The target is a bacterial DUF59 domain-containing protein.

Target sequence: MSDDAVAGETLATVPFDAEKRATELAILDALRSVVDPEIGMNVVELALIRQVIVGETESEVKMILTTPFCPYAGSMLAQVKEQAESVLEHPVKVTLLAERWDPKDAGLEW

Starting nanobody, numbered sequentially along the chain: EVQLVESGGRLVRTGGSLRLSCAASGFTFSDYNMGWFRQAPGKEREVVAAILSDGDRFWHADFVKGRFTISRDNAKNTVYLQMNSLKPEDTAVYYCAALGPDGYIGFEEFYDYWGQGTQVTVSS

The two are predicted to dock like this:
């Protein structure tokens, strides 16, 4: 029937979950332009982006900062929001998590 | 029981000075970063200054930089805000607050404990 023919064609190309994952990766790529001015590395390299949640009409980026005393926090959050919204054609909420940054997550130990 | 009790708020004239104190009890004060917030009528509460538990690292909002100084005395479980060159726009209720572990100084949602506030009024 036509449903099976459409389903067969869809199954041969890209599953629904793969499209969302590709979008998440595109967002992470865009976020590489957001740099921590004190360290000189981007927020993705520093493992500051903890979760990206792609929704239908609104999305969320959950992140941390390298220190509780970060004078650039507001600017960095604004840049993360702007860059994520450049990939997604809908609003993005940026949420700070009360989580201690571990330099090991960025490969800065050794 | 955790308590943060602010004191020292009063009416002062423009250009005057005032020192606020916040006495803490019921928790290990020397483990907590501390902040001062203020809220003027009809406005959102905003961070004014913060000081880390070591007493050596601190931050002041741009709108008070050079005029206000945060400090702490861990032996007395007290955090202070020295306020100089006061302006009418500094009129607000001032709150001290204790920052939870791993929280960020500029974001009130990460503060575990709050005082009831002390009123500062700056007249022209």
């Amino acid at each position: 029937m036509s449903d099976d023919a459409v389903a067969g064609e869809t199954l041969a190309t890209v599953p629904f979950d793969a499209e969302k994952r590709a979008t998440e990766l595109a967002i992470l790529d865009a976020l590489r332009s957001v740099v921590d001015p004190e360290i000189g590395m981007n927020v993705v390299e520093l493992a500051l982006i903890r979760q990206v949640i792609v929704g239908e009409t609104e999305s969320e980026v959950k992140m941390i900062l390298t220190t509780p005393f970060c004078p650039y926090a507001g600017s960095m959050l604004a840049q993360v929001k702007e860059q994520a919204e450049s990939v997604l054609e809908h609003p993005v909420k940026v949420t700070l998590l009360a989580e201690r940054w571990d330099p090991k997550d960025a490969g800065l130990e050794w | 029981e955790v308590q943060l009790v602010e004191s020292g708020g009063r009416l002062v004239r423009t250009g005057g000075s005032l020192r606020l104190s916040c006495a803490a009890s019921g928790f290990t004060f020397s483990d907590y970063n501390m902040g001062w917030f203020r809220q003027a009528p009809g406005k959102e509460r905003e961070v004014v200054a913060a000081i880390l538990s070591d007493g050596d690292r601190f931050w002041h909002a741009d709108f008070v930089k050079g005029r206000f100084t945060i400090s702490r005395d861990n032996a007395k479980n007290t955090v202070y805000l020295q306020m100089n060159s006061l302006k009418p726009e500094d009129t607000a209720v001032y709150y001290c607050a204790a920052l939870g572990p791993d929280g960020y100084i500029g974001f009130e949602e990460f503060y575990d404990y709050w005082g009831q506030g002390t009123q500062v009024t700056v007249s022209s």

All structures here, and all gains and losses in binding, are computational estimates rather than measurements.

Against the starting design, the F58I/F107K mutant loses on predicted affinity. The binder's Phe107, in CDR3, rests on the target's Ala73, Leu77 and Leu96, while Phe58 in CDR2 only grazes target Phe69. The mutant cannot be placed reliably. A charged lysine probably suits that hydrophobic patch poorly, though F58I may contribute.

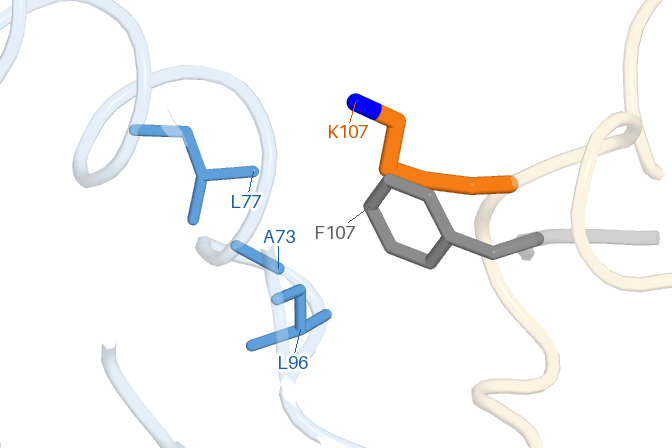
F107K beside target Ala73, Leu77 and Leu96, with the old side chain gray, the new one orange and target residues blue. Only one of the repeated predictions is pictured each time, with dashes for its possible hydrogen bonds; the discussion ignores those that don't recur across predictions.

With L52M and D102N, the binder is predicted to grip the target worse than the start. Leu52 in CDR2 lies against target Phe69, and Asp102 in CDR3 against target Ala98 and Glu99. Methionine adds length and flexibility, and asparagine removes a charge, but no dependable structure shows which matters.

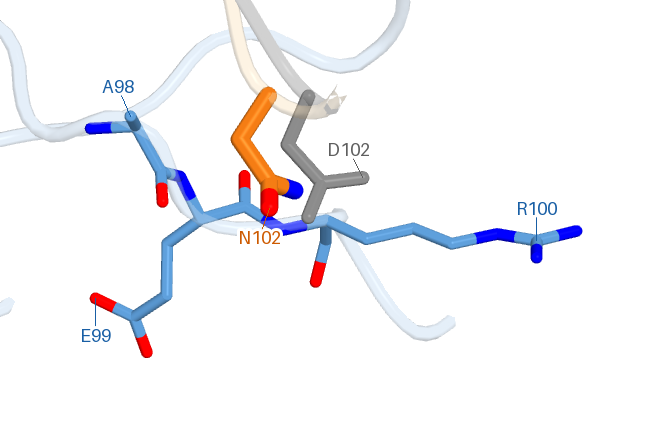
D102N overlaid on the earlier design's pose, near target Ala98, Glu99 and Arg100.

The mutations under evaluation are L52N and I105V, and the result is modelled as a tighter binder than the start. Asn52 still meets target Phe69. In CDR3, the smaller Val105 retains the Phe69 contact and the backbone-to-backbone hydrogen bond with target Pro68, and now also packs against that proline. Asn33 in CDR1 reaches Phe69 too. Trimming bulk may let the binder sit closer to this target loop. This mutant becomes the current lead.

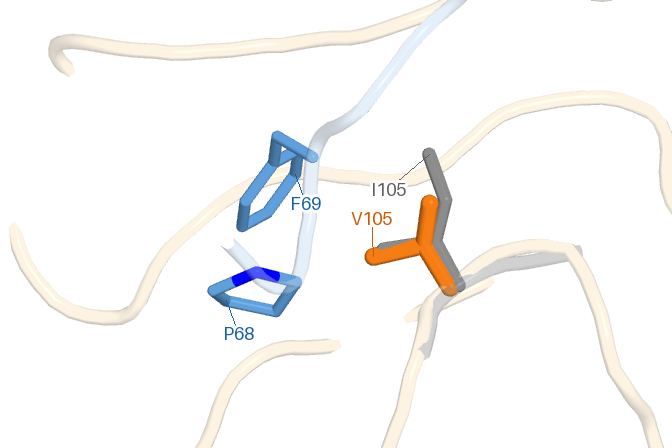
I105V beside target Pro68 and Phe69.

For V105I with F107L, the predicted outcome is a large loss of affinity relative to the current lead. The mutant, whose placement is uncertain, restores isoleucine beside target Pro68 and removes the ring that covers target Ala73, Leu77 and Leu96. Since leucine is also nonpolar, hydrophobicity alone may be insufficient at 107.

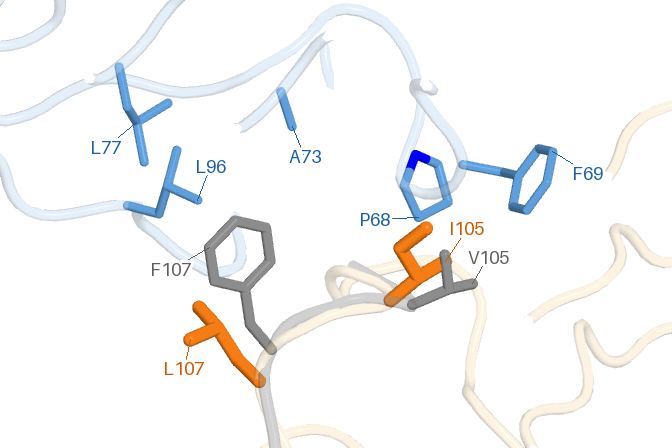
V105I and F107L with target Pro68, Phe69, Ala73, Leu77 and Leu96.

Against the current lead, G103M/V105L loses heavily on computed affinity. The binder's Gly103 just brushes target Pro68, while Val105 fits against Pro68 and Phe69. No convincing bound arrangement emerges. Both mutations add bulk, which could crowd the target loop or reshape CDR3.

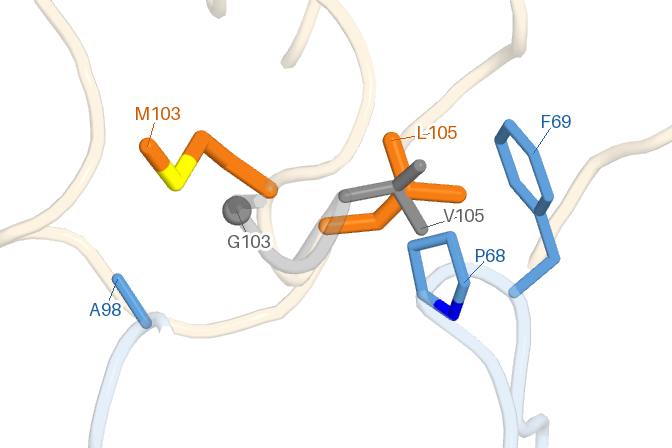
G103M and V105L with target Pro68, Phe69 and Ala98.

With D102N and F110V, the binder is expected to hold the target far less well than the current lead. Phe110 in CDR3 spans target Leu96, Leu97 and Ala98, next to where Asp102 meets Ala98 and Glu99. Valine is plausibly too short to cover that stretch, although the new contacts are unresolved and the lost charge may also count.

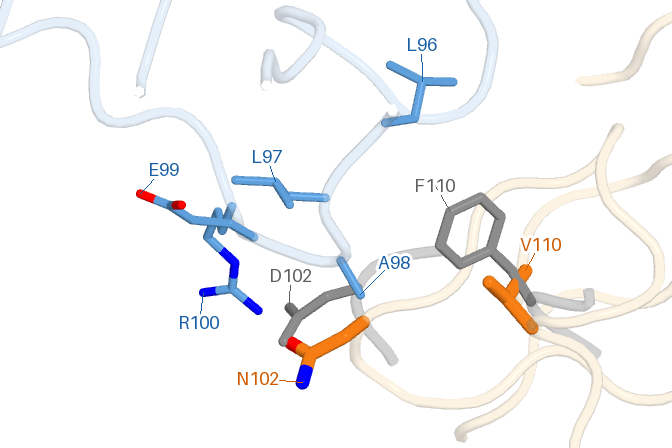
D102N and F110V overlaid on the earlier design's pose, along target Leu96 to Arg100.

Next come V105I and F110P, which give a much looser predicted binder than the current lead. Proline removes the aromatic surface facing target Leu96 to Ala98 and constrains the backbone, while isoleucine enlarges the side chain at target Pro68. There is no trustworthy pose, but the start accommodates Ile105, making proline the likelier cause.

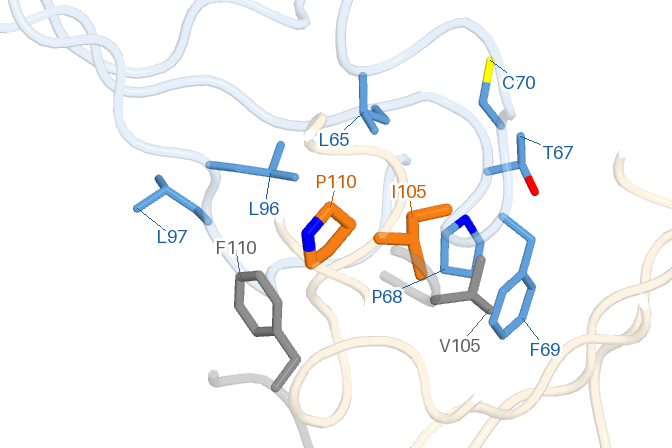
V105I and F110P with target residues including Pro68, Phe69, Leu96 and Leu97.

For G103E with F110I, the prediction is a steep drop in affinity from the current lead. Glutamate puts bulk and charge where glycine skims target Pro68, and isoleucine replaces the flat ring over target Leu96 to Ala98. Either could unsettle CDR3, and the mutant's position on the target remains unclear.

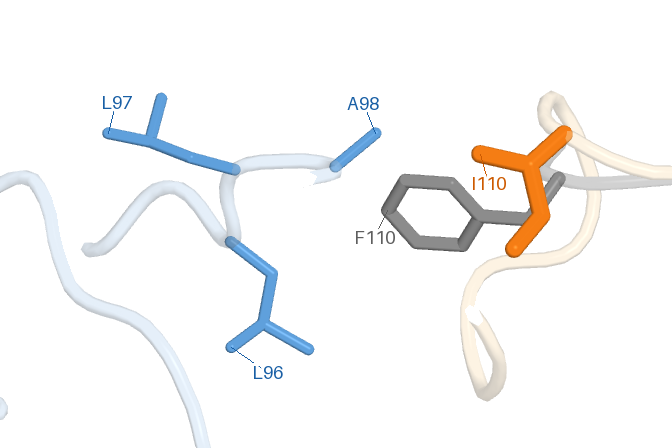
F110I overlaid on the earlier design's pose, beside target Leu96, Leu97 and Ala98.

Compared with the current lead, I51V/N52W falls far behind on predicted affinity. In CDR2, Ile51 hardly reaches target Phe69, whereas Asn52 sits directly against it. The new contacts cannot be assigned, but the loss with tryptophan, like that with methionine, is consistent with limited room at 52.

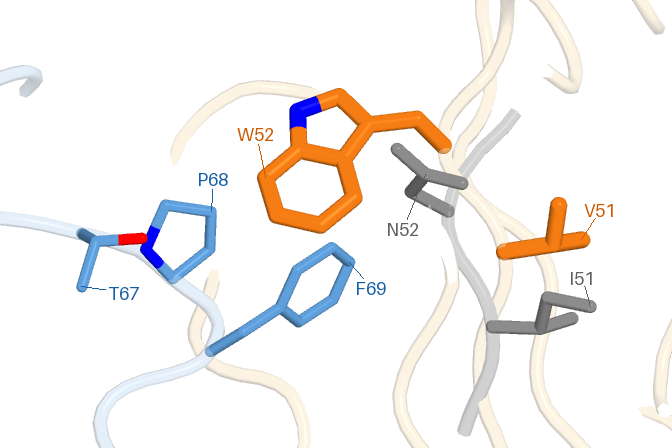
I51V and N52W near target Thr67, Pro68 and Phe69.

With F107I and F110E, the modelled grip is much weaker than the current lead's. Both binder phenylalanines touch target Leu96, and between them they cover a surface running from the helical Ala73 and Leu77 to Ala98. Removing the rings and introducing a charge likely spoils this nonpolar packing, and no clear binding mode is found.

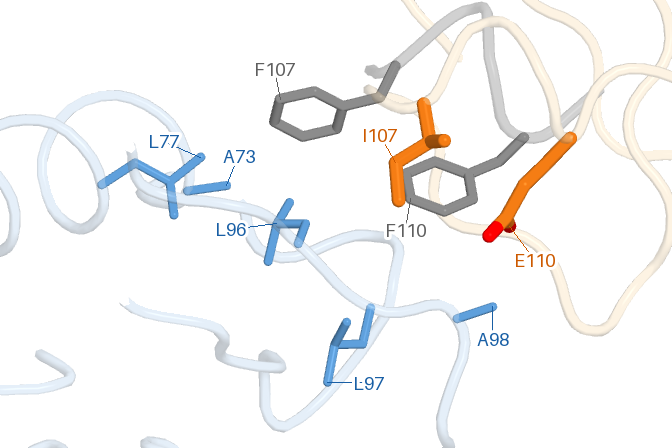
F107I and F110E with target Ala73, Leu77 and Leu96 to Ala98.

The pair evaluated next is Y104F and V105L, computed to bind far more loosely than the current lead. Tyr104 in CDR3 hydrogen-bonds to the target backbone at Leu65, Leu97 and Glu99, and leans on Leu65 and Leu96. Phenylalanine lacks the hydroxyl available for such bonding, and leucine changes the shape presented to target Pro68 and Phe69. Without a reliable structure, both remain suspects.

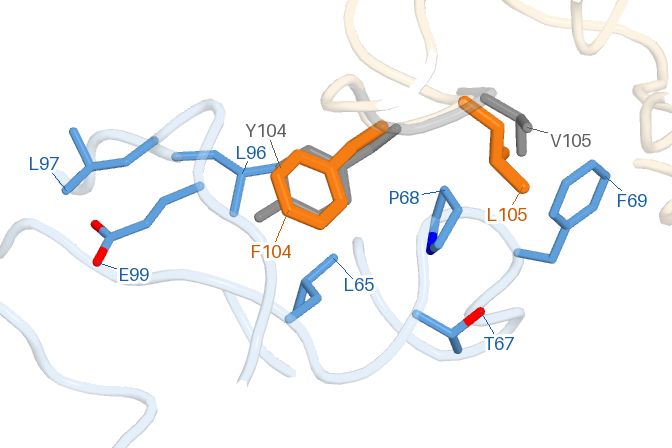
Y104F and V105L with target residues including Leu65, Pro68, Phe69, Leu97 and Glu99.

For N52S with D102G, the predicted outcome is a gain of affinity over the current lead. Ser52 maintains contact with target Phe69 using a smaller side chain. Gly102 only skims target Leu97 to Glu99, where aspartate packed against Ala98 and Glu99, so the contacts do not explain the gain. Both mutations are carried forward.

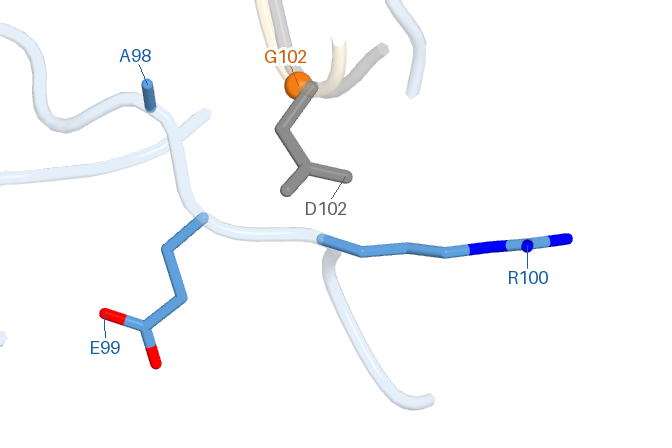
D102G beside target Ala98, Glu99 and Arg100.

Against this new lead, N33S/F107T loses by a wide margin on predicted affinity. Serine shortens the CDR1 side chain touching target Phe69, and threonine offers a small, partly polar group to target Ala73, Leu77 and Leu96. Both sites may lose packing, though the mutant's geometry is uncertain.

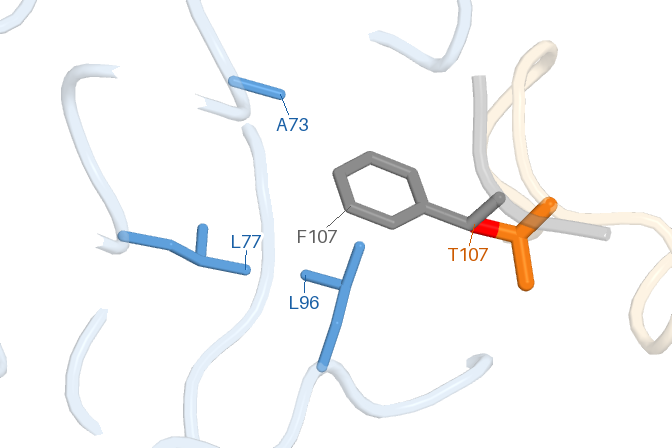
F107T beside target Ala73, Leu77 and Leu96.

With Y104F and F107L, the binder is predicted to grip far worse than the current lead. Phe104 lies against target Leu65, Ala73 and Leu96 but lacks the tyrosine's hydrogen bonds, and Leu107 makes no lasting contact with the target. At target Phe69, the binder's Trp59 loses contact while its Ala50 gains it. This suggests that losing the hydroxyl, the ring at 107, or both shifts the wider interface.

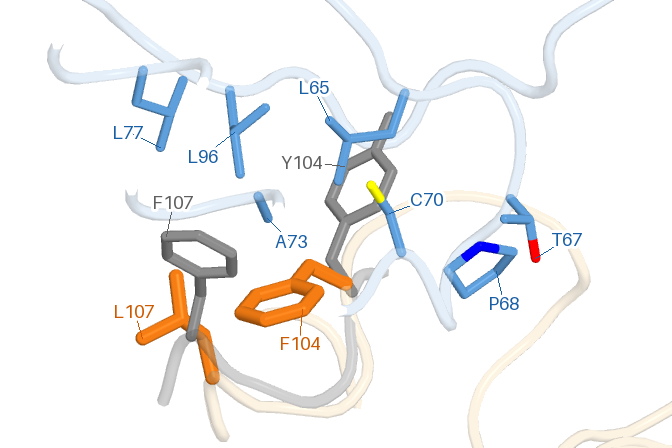
Y104F and F107L with target residues including Leu65, Ala73, Leu77 and Leu96.

Here the mutations are G103Q and F107Y, and the expected result is a much weaker binder than the current lead. Tyrosine keeps the ring but brings a hydroxyl to the nonpolar target Ala73, Leu77 and Leu96. Glutamine replaces the flexible glycine near target Pro68. A buried polar group or a strained loop could be responsible, but the modelled complex is too uncertain to tell.

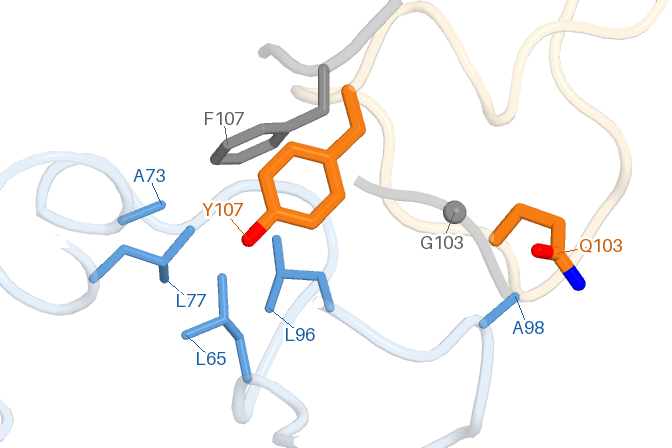
G103Q and F107Y overlaid on the earlier design's pose, with target Leu65, Ala73, Leu77, Leu96 and Ala98.

For W59L with G102D, the computed outcome is higher affinity than the current lead. Leu59 in CDR2 keeps the tryptophan's contact with target Phe69. The restored Asp102 again packs against target Ala98 and Glu99, and now forms a salt bridge with target Arg100. That charge pairing plausibly helps, although its effect cannot be separated from W59L. Both mutations are kept.

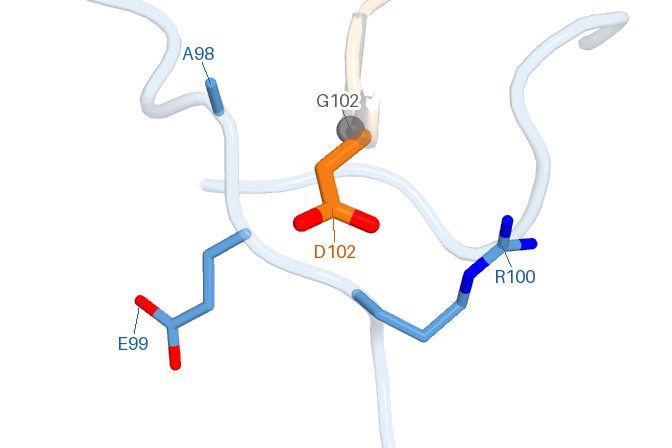
G102D beside target Ala98, Glu99 and Arg100.

This last mutant is the best design overall, differing from the start by L52S, W59L and I105V. It is predicted to bind far better than the start, with moderate confidence in the modelled interface.

Final sequence: EVQLVESGGRLVRTGGSLRLSCAASGFTFSDYNMGWFRQAPGKEREVVAAISSDGDRFLHADFVKGRFTISRDNAKNTVYLQMNSLKPEDTAVYYCAALGPDGYVGFEEFYDYWGQGTQVTVSS

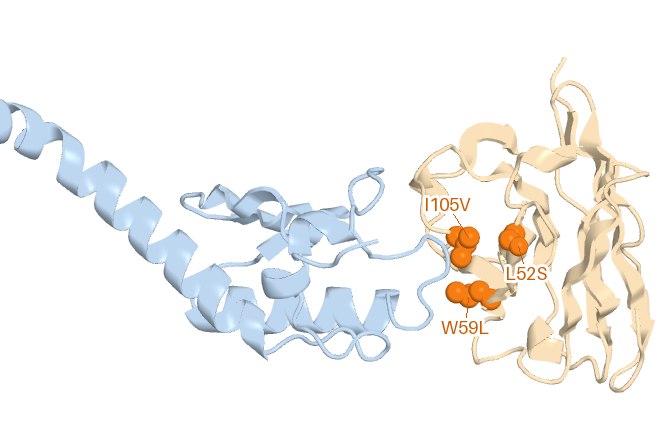
The final complex, with the target pale blue, the binder pale orange and side chains that differ from the start as orange spheres.

The predictions favor a binder anchored by aromatic residues in CDR3, although every mutation came in a pair, so preferences at single positions are inferred. Tyr104 supplies hydrogen bonds to the target backbone, Phe107 covers target Ala73, Leu77 and Leu96, and Phe110 covers Leu96 and Ala98. Alongside them, the favored binder keeps Gly103 and uses a compact Val105 against target Pro68 and Phe69. Asp102 can pair with target Arg100, though glycine there also appears in an improved mutant.

Target Phe69 is surrounded by the binder's Asn33, Ser52, Arg57 and Leu59. A small polar residue is favored at 52, and leucine suffices at 59. The predictions argue against bulk at 52, 103 or 105, against removing the Tyr104 hydroxyl, and against aliphatic, polar or charged replacements for Phe107 and Phe110.